Substitutions in a minibinder against a DUF2470 domain-containing protein

The starting design is a 75-residue minibinder that lies against helices of a DUF2470 domain-containing protein from Actinomycetes. All structures and binding outcomes here are predictions from modelled complexes, not measurements.

Target sequence: MPFDDATCDAVLAHMNDGHRDDSLRIVQAHGHPGATEAEMTGLDEHGGTWHVTEGTAEATLRVGWPDAPVTERAGLRAAVVALHDEAVRRLEAPQDHR

Starting design: QLLERFRAEFERRADALTTLERPEFERRAPELFEEFARRFAEAGAPESARIQLRFFMYWVMFDAEERQARRAAAR

Structure prediction before any mutation:
């Protein structure tokens, strides 16, 4: 784990205090298109983890970073932004709904 | 492309704010964010690109806030 606990906690707080809509896009694009809520619950050098809610159903989703392993804080920004950029593209694709 | 130009410029502008004392940084950071969101929309950016830019800018300000704090502590 190349990130100390304080860095991990700060990133999780950042994602969860003001970016839940962005986490929602990520999980919707990565297998949970009906998700209604998402909370980022973990990260390491290989990927991020989200708790996903779809109505009364709950799941844990793990998504690997595009260029894992990520070993620096600047790399975490690039990795999460890359997942979000791709999520936005996938959700706008014509074939993601009828 | 337009998104990448806006991202690069925003990073430079946000880093410049980290040399300010905390009260001034906190006052100017949201102004910079709103300036770029407005300019990007006025340049004709589609909604998807505006969503991508906003998330990027939040991350840049997240990093800038920590960098500002470290610079202030080093004084």
């Amino acid at each position: 784990m190349p990130f100390d606990d304080a860095t991990c906690d700060a990133v999780l707080a950042h994602m969860n205090d003001g970016h839940r809509d962005d986490s929602l896009r990520i999980v919707q694009a990565h297998g949970h298109p009906g998700a209604t809520e998402a909370e980022m619950t973990g990260l390491d050098e290989h990927g991020g983890t989200w708790h996903v809610t779809e109505g009364t159903a709950e799941a844990t989703l793990r998504v690997g970073w595009p260029d894992a392993p990520v070993t620096e804080r600047a790399g975490l920004r690039a990795a999460v932004v890359a997942l979000h950029d791709e999520a936005v593209r996938r959700l706008e694709a014509p074939q993601d709904h009828r | 492309q337009l998104l990448e130009r806006f991202r690069a410029e925003f990073e430079r502008r946000a880093d410049a704010l980290t040399t300010l004392e905390r009260p001034e940084f906190e006052r100017r950071a949201p102004e910079l964010f709103e300036e770029f969101a407005r300019r990007f929309a006025e340049a004709g950016a589609p909604e998807s690109a505006r969503i991508q830019l906003r998330f990027f800018m939040y991350w840049v300000m997240f990093d800038a806030e920590e960098r500002q704090a470290r610079r202030a502590a080093a004084r």

The binder's third helix supplies most of the contacts, and its first helix adds salt bridges. Each mutant is made from the working design, the best so far, and compared with it.

Problem. Binder F55 nestles among target M15, H19, D22, V80, V81 and H84. Is the F55K mutant predicted to bind less or more avidly than the working design?

Solution. Far less avidly. The mutant cannot be placed reliably on the target, probably because this largely nonpolar pocket is a costly place to bury lysine's charge.

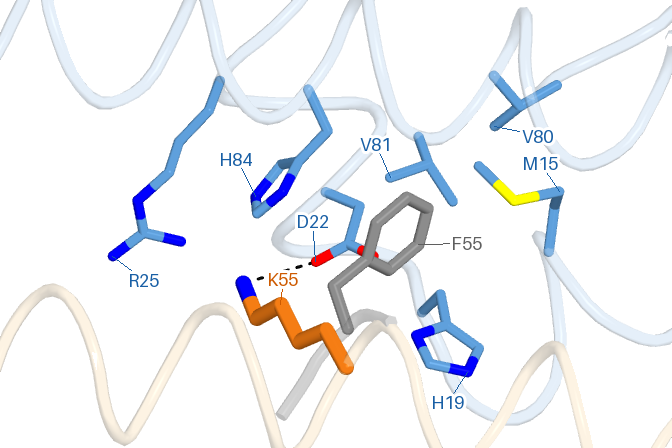
F55K, with the old side chain gray, the new one orange, and target M15, H19, D22, R25, V80, V81 and H84 blue. In every panel, a dashed line is a polar contact in that particular model; some don't hold up in repeat predictions, and the text doesn't count them.

Problem. Binder Q52 touches target D85 and V88 and hydrogen-bonds to the D85 backbone. What is the predicted effect of Q52V on binding?

Solution. Roughly neutral, so Q52 stays. Valine loses the hydrogen bond but still touches both residues, and its nonpolar surface may compensate.

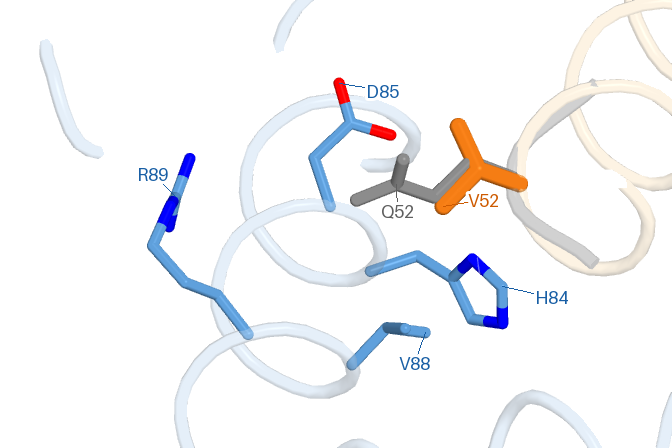
Q52V beside target H84, D85, V88 and R89.

Problem. Binder I51 rests against target R25. Is I51S expected to increase affinity?

Solution. No; a large decrease is expected. Serine only grazes target R25 and H84, and binder Q52 shifts its hydrogen bond from the backbone of target D85 to the side chain. Serine seems too small to cover arginine's nonpolar stem.

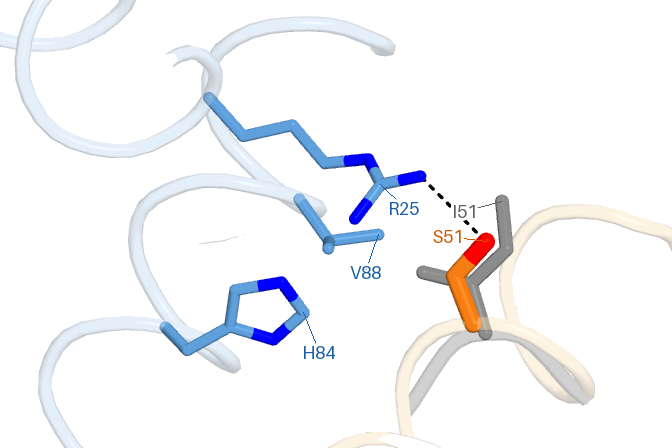
I51S beside target R25, H84 and V88.

Problem. Binder Q52 meets target D85 and V88, while binder W59 spans target V11, H14, M15, R77, V80 and V81. With Q52I and W59S together, is binding predicted to be weaker or stronger?

Solution. About the same, and neither is kept. I52 touches target D85 and V88, while S59 reaches only R77. Binder F56 and F62 lose target V81 and R73, respectively. The contacts do not explain why so much lost packing costs so little.

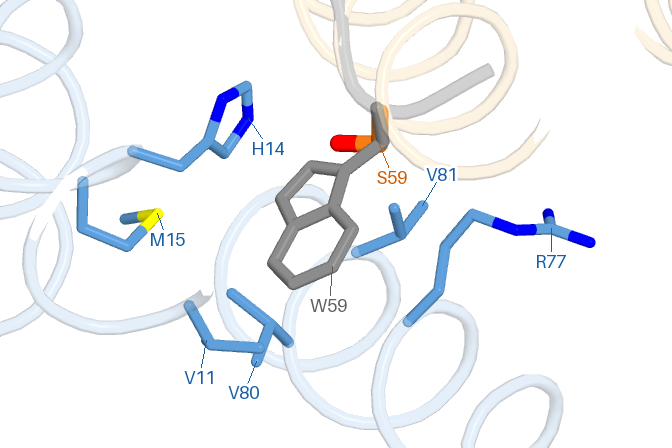
W59S among target V11, H14, M15, R77, V80 and V81.

Problem. Binder F62 lies against target A10, V11, H14 and R73. What is the predicted effect of F62Y?

Solution. Neutral, so F62 stays. Tyrosine touches only target H14, and binder V60 loses target R77. Keeping an aromatic ring may be enough here.

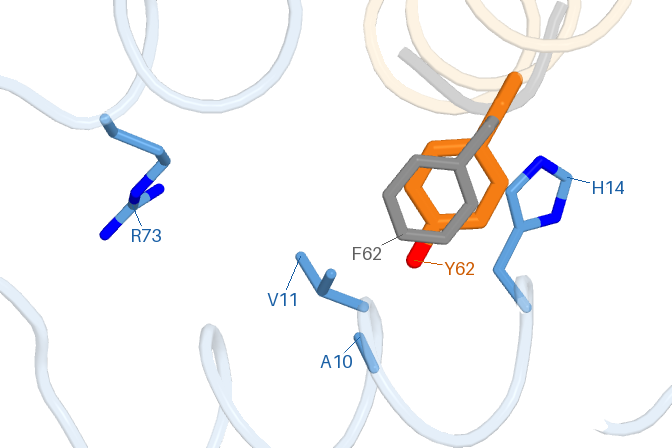
F62Y beside target A10, V11, H14 and R73.

Problem. Binder F55 fills the pocket lined by target M15, H19, D22, V80, V81 and H84. Is F55L expected to increase affinity?

Solution. No; a decrease is expected. Leucine keeps target H19, D22 and H84 but misses the nonpolar M15, V80 and V81, and binder W59 also loses V81. The pocket appears to need the ring's reach as well as its hydrophobicity.

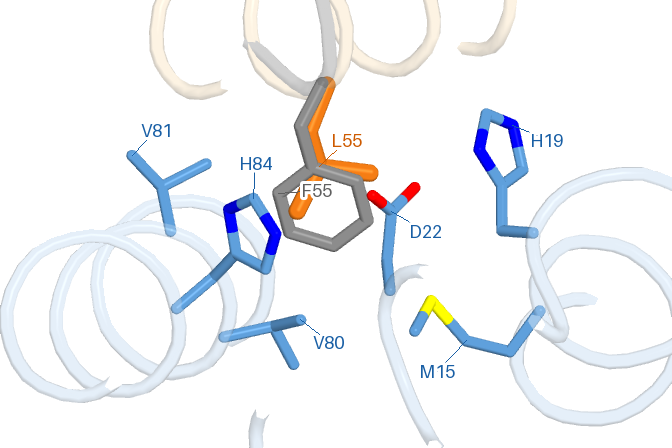
F55L among target M15, H19, D22, V80, V81 and H84.

Problem. Binder F56 touches target V81. Is the F56M mutant predicted to bind less or more avidly?

Solution. About equally avidly, so F56 stays. Methionine preserves the contact, suggesting that a flexible nonpolar chain can stand in for the ring.

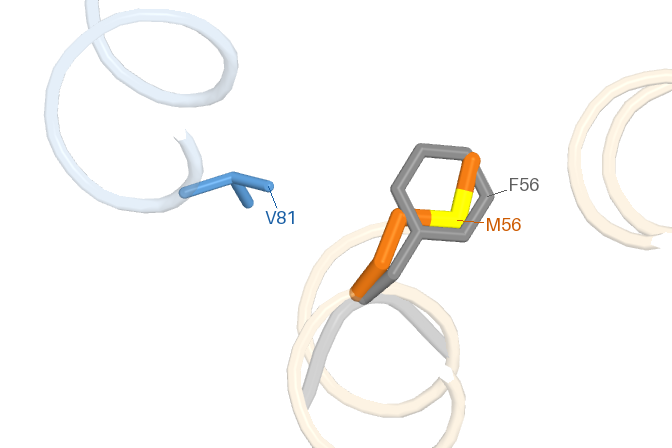
F56M beside target V81.

Problem. Binder R7 forms a salt bridge with target D85, and binder Q52 hydrogen-bonds to that residue's backbone. What is the predicted effect of R7E with Q52E?

Solution. Strongly negative. Both glutamates sit near the acidic D85, and repulsion probably outweighs a new salt bridge from E52 to target R89. Binder F62 and D63 also lose their interactions with target R73. Neither substitution can be blamed alone.

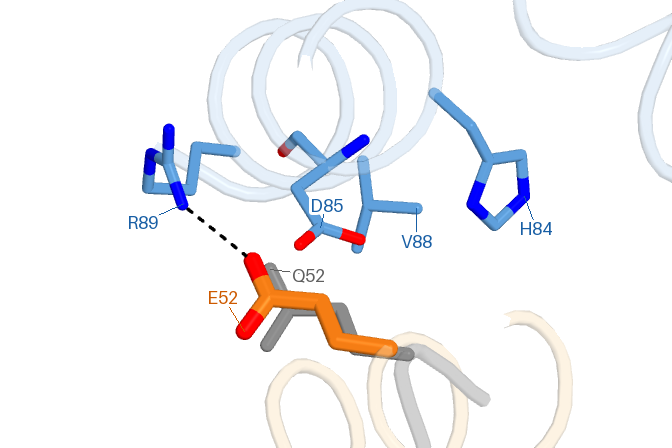
Q52E beside target H84, D85, V88 and R89.

Problem. Binder R7 pairs its positive charge with target D85. Is R7M alone expected to increase affinity?

Solution. No; a large decrease is expected. Methionine makes no lasting target contact. Losing the salt bridge appears costly even without added repulsion.

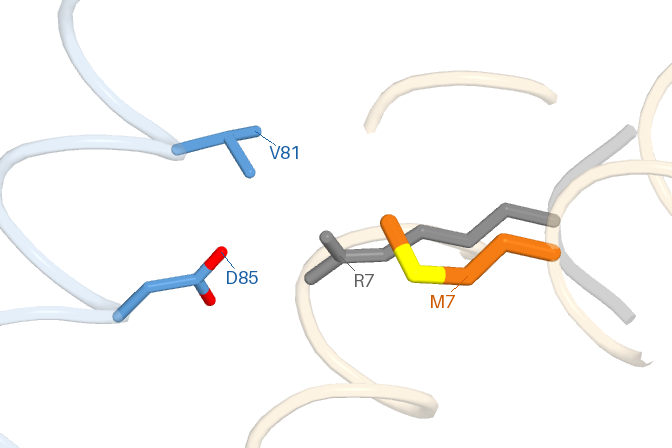
R7M near target V81 and D85.

Problem. Binder Q52 contacts target D85 and V88, and binder W59 covers the patch around target V11, M15, V80 and V81. Is a mutant with Q52F and W59D predicted to bind less or more avidly?

Solution. Far less avidly, with no dependable bound arrangement. Since serine at 59 is tolerated alongside I52, losing tryptophan seems an incomplete explanation. Aspartate's charge on a nonpolar patch, crowding by F52, or both could be responsible.

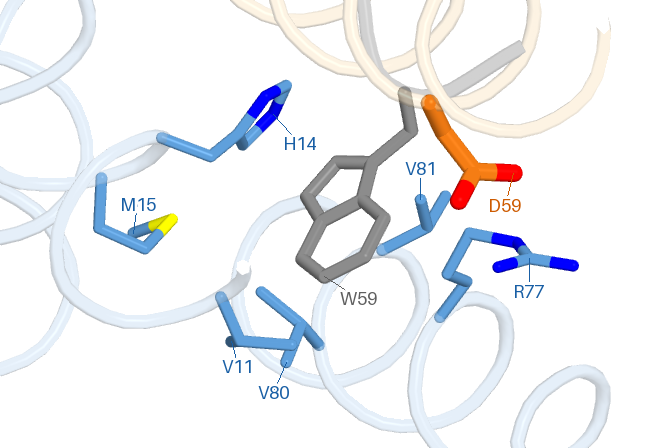
W59D with target V11, H14, M15, R77, V80 and V81.

Problem. Binder R13, in the first helix, has no persistent target contact. What is the predicted effect of R13E?

Solution. Essentially neutral, so R13 stays. Glutamate also keeps clear of the target, which probably explains why the charge reversal is tolerated.

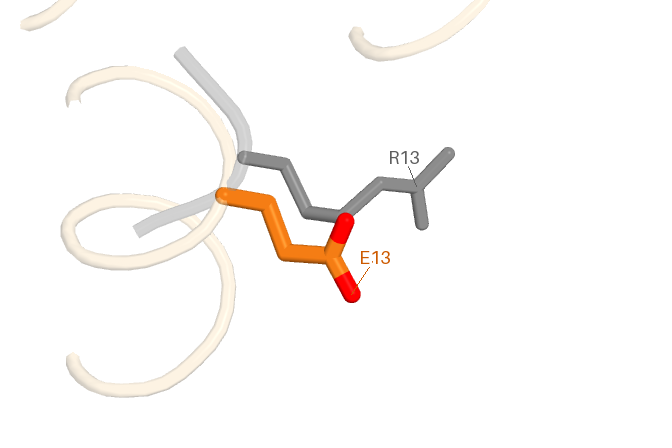
R13E, with no target residue close enough to draw.

Problem. The ring of binder F62 meets target A10, V11, H14 and R73. Is F62T expected to increase affinity?

Solution. No; a decrease is expected. Threonine touches only target H14, and binder V60 loses target R77, as with tyrosine. Here, though, binder D63 also loses its salt bridge to target R73. That loss or the missing ring may account for the difference.

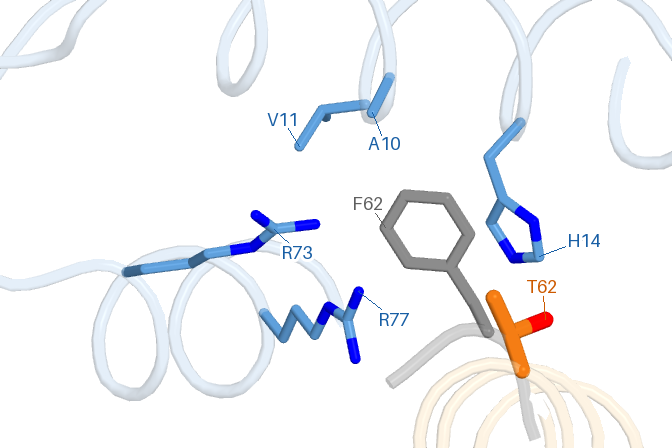
F62T beside target A10, V11, H14, R73 and R77.

Problem. Neither binder Q1, in the N-terminal loop, nor M61, in the third helix, steadily touches the target. With Q1G and M61L, is binding predicted to be weaker or stronger?

Solution. Stronger, and both enter the working design. Neither new residue engages the target, and binder D63 loses its salt bridge to target R73, so the contacts do not explain the gain. Either substitution could contribute.

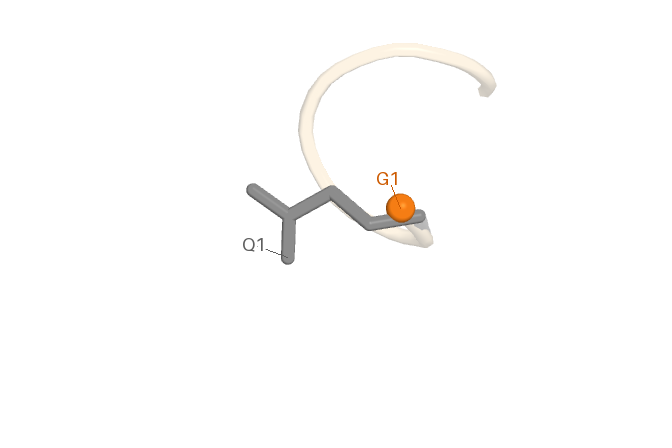
Q1G, with no target residue near enough to show.

Problem. Binder R71, late in the third helix, makes no regular target contact. What is the predicted effect of R71L?

Solution. Positive, and L71 is carried forward. Leucine makes no steady contact either, so any benefit is presumably indirect, perhaps through the binder's own fold.

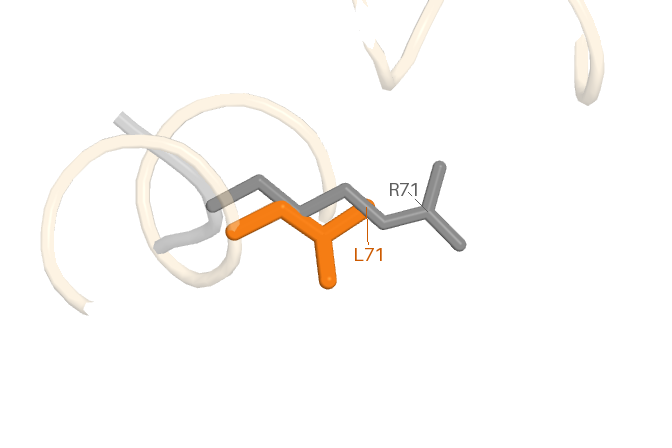
R71L, with no target residue within drawing range.

Problem. Binder R7 bridges to target D85, and binder I51 leans on target R25. Are R7P and I51F together expected to increase affinity?

Solution. No; a large decrease is expected. F51 still meets R25, but proline loses the salt bridge and may distort the first helix. This agrees with R7M, although a cost from I51F cannot be excluded.

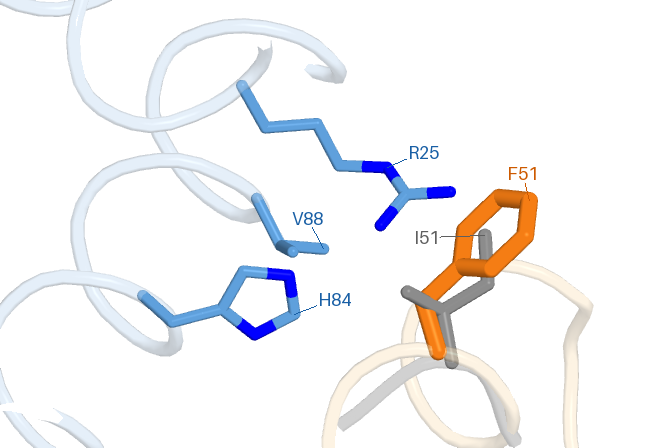
I51F beside target R25, H84 and V88.

Problem. Binder Y58 lies against target H19. Is the Y58S mutant predicted to bind less or more avidly?

Solution. More avidly, and S58 joins the working design. Serine hydrogen-bonds to H19, and binder D63 gains close contact with target R77. A small polar partner may suit this histidine better than a bulky ring.

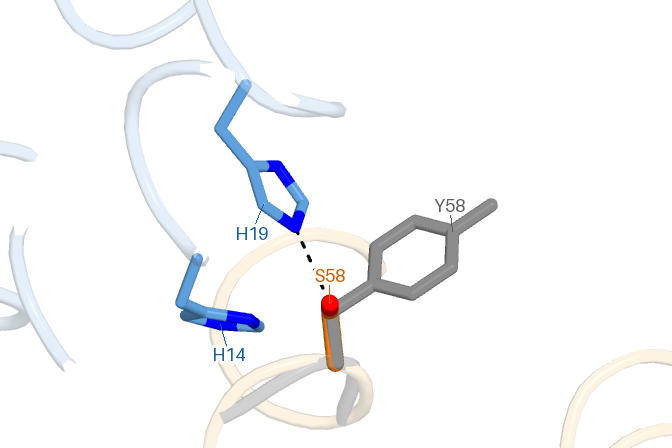
Y58S beside target H14 and H19.

The best design carries Q1G, Y58S, M61L and R71L. It is predicted to bind far better than the start, and its interface is modelled with confidence.

Final design: GLLERFRAEFERRADALTTLERPEFERRAPELFEEFARRFAEAGAPESARIQLRFFMSWVLFDAEERQARLAAAR

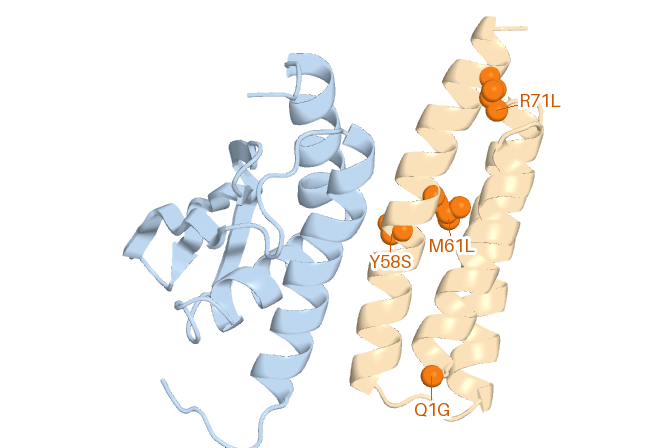
The final complex, with the target pale blue, the binder pale orange, and side chains that differ from the start as orange spheres.

For this target, the predictions favor a binder with phenylalanine at 55 to fill the pocket by target M15, V80 and V81, arginine at 7 to pair with target D85, and a substantial nonpolar residue such as isoleucine at 51 against target R25. They also favor an aromatic ring at 62 near target H14 and a small hydrogen-bonding residue at 58 for target H19. Binder E11, D63 and E66 complement target R73 and R77 in charge, though their importance is untested. Binder G1 with L61, and L71, are favored without steady contact.

Binder positions 52 and 56 accept some nonpolar replacements, and W59 can give way to serine, at least alongside I52. The predictions argue against lysine or leucine at 55, small polar residues at 51 or 62, losing R7, acids clustered near target D85, and F52 combined with D59.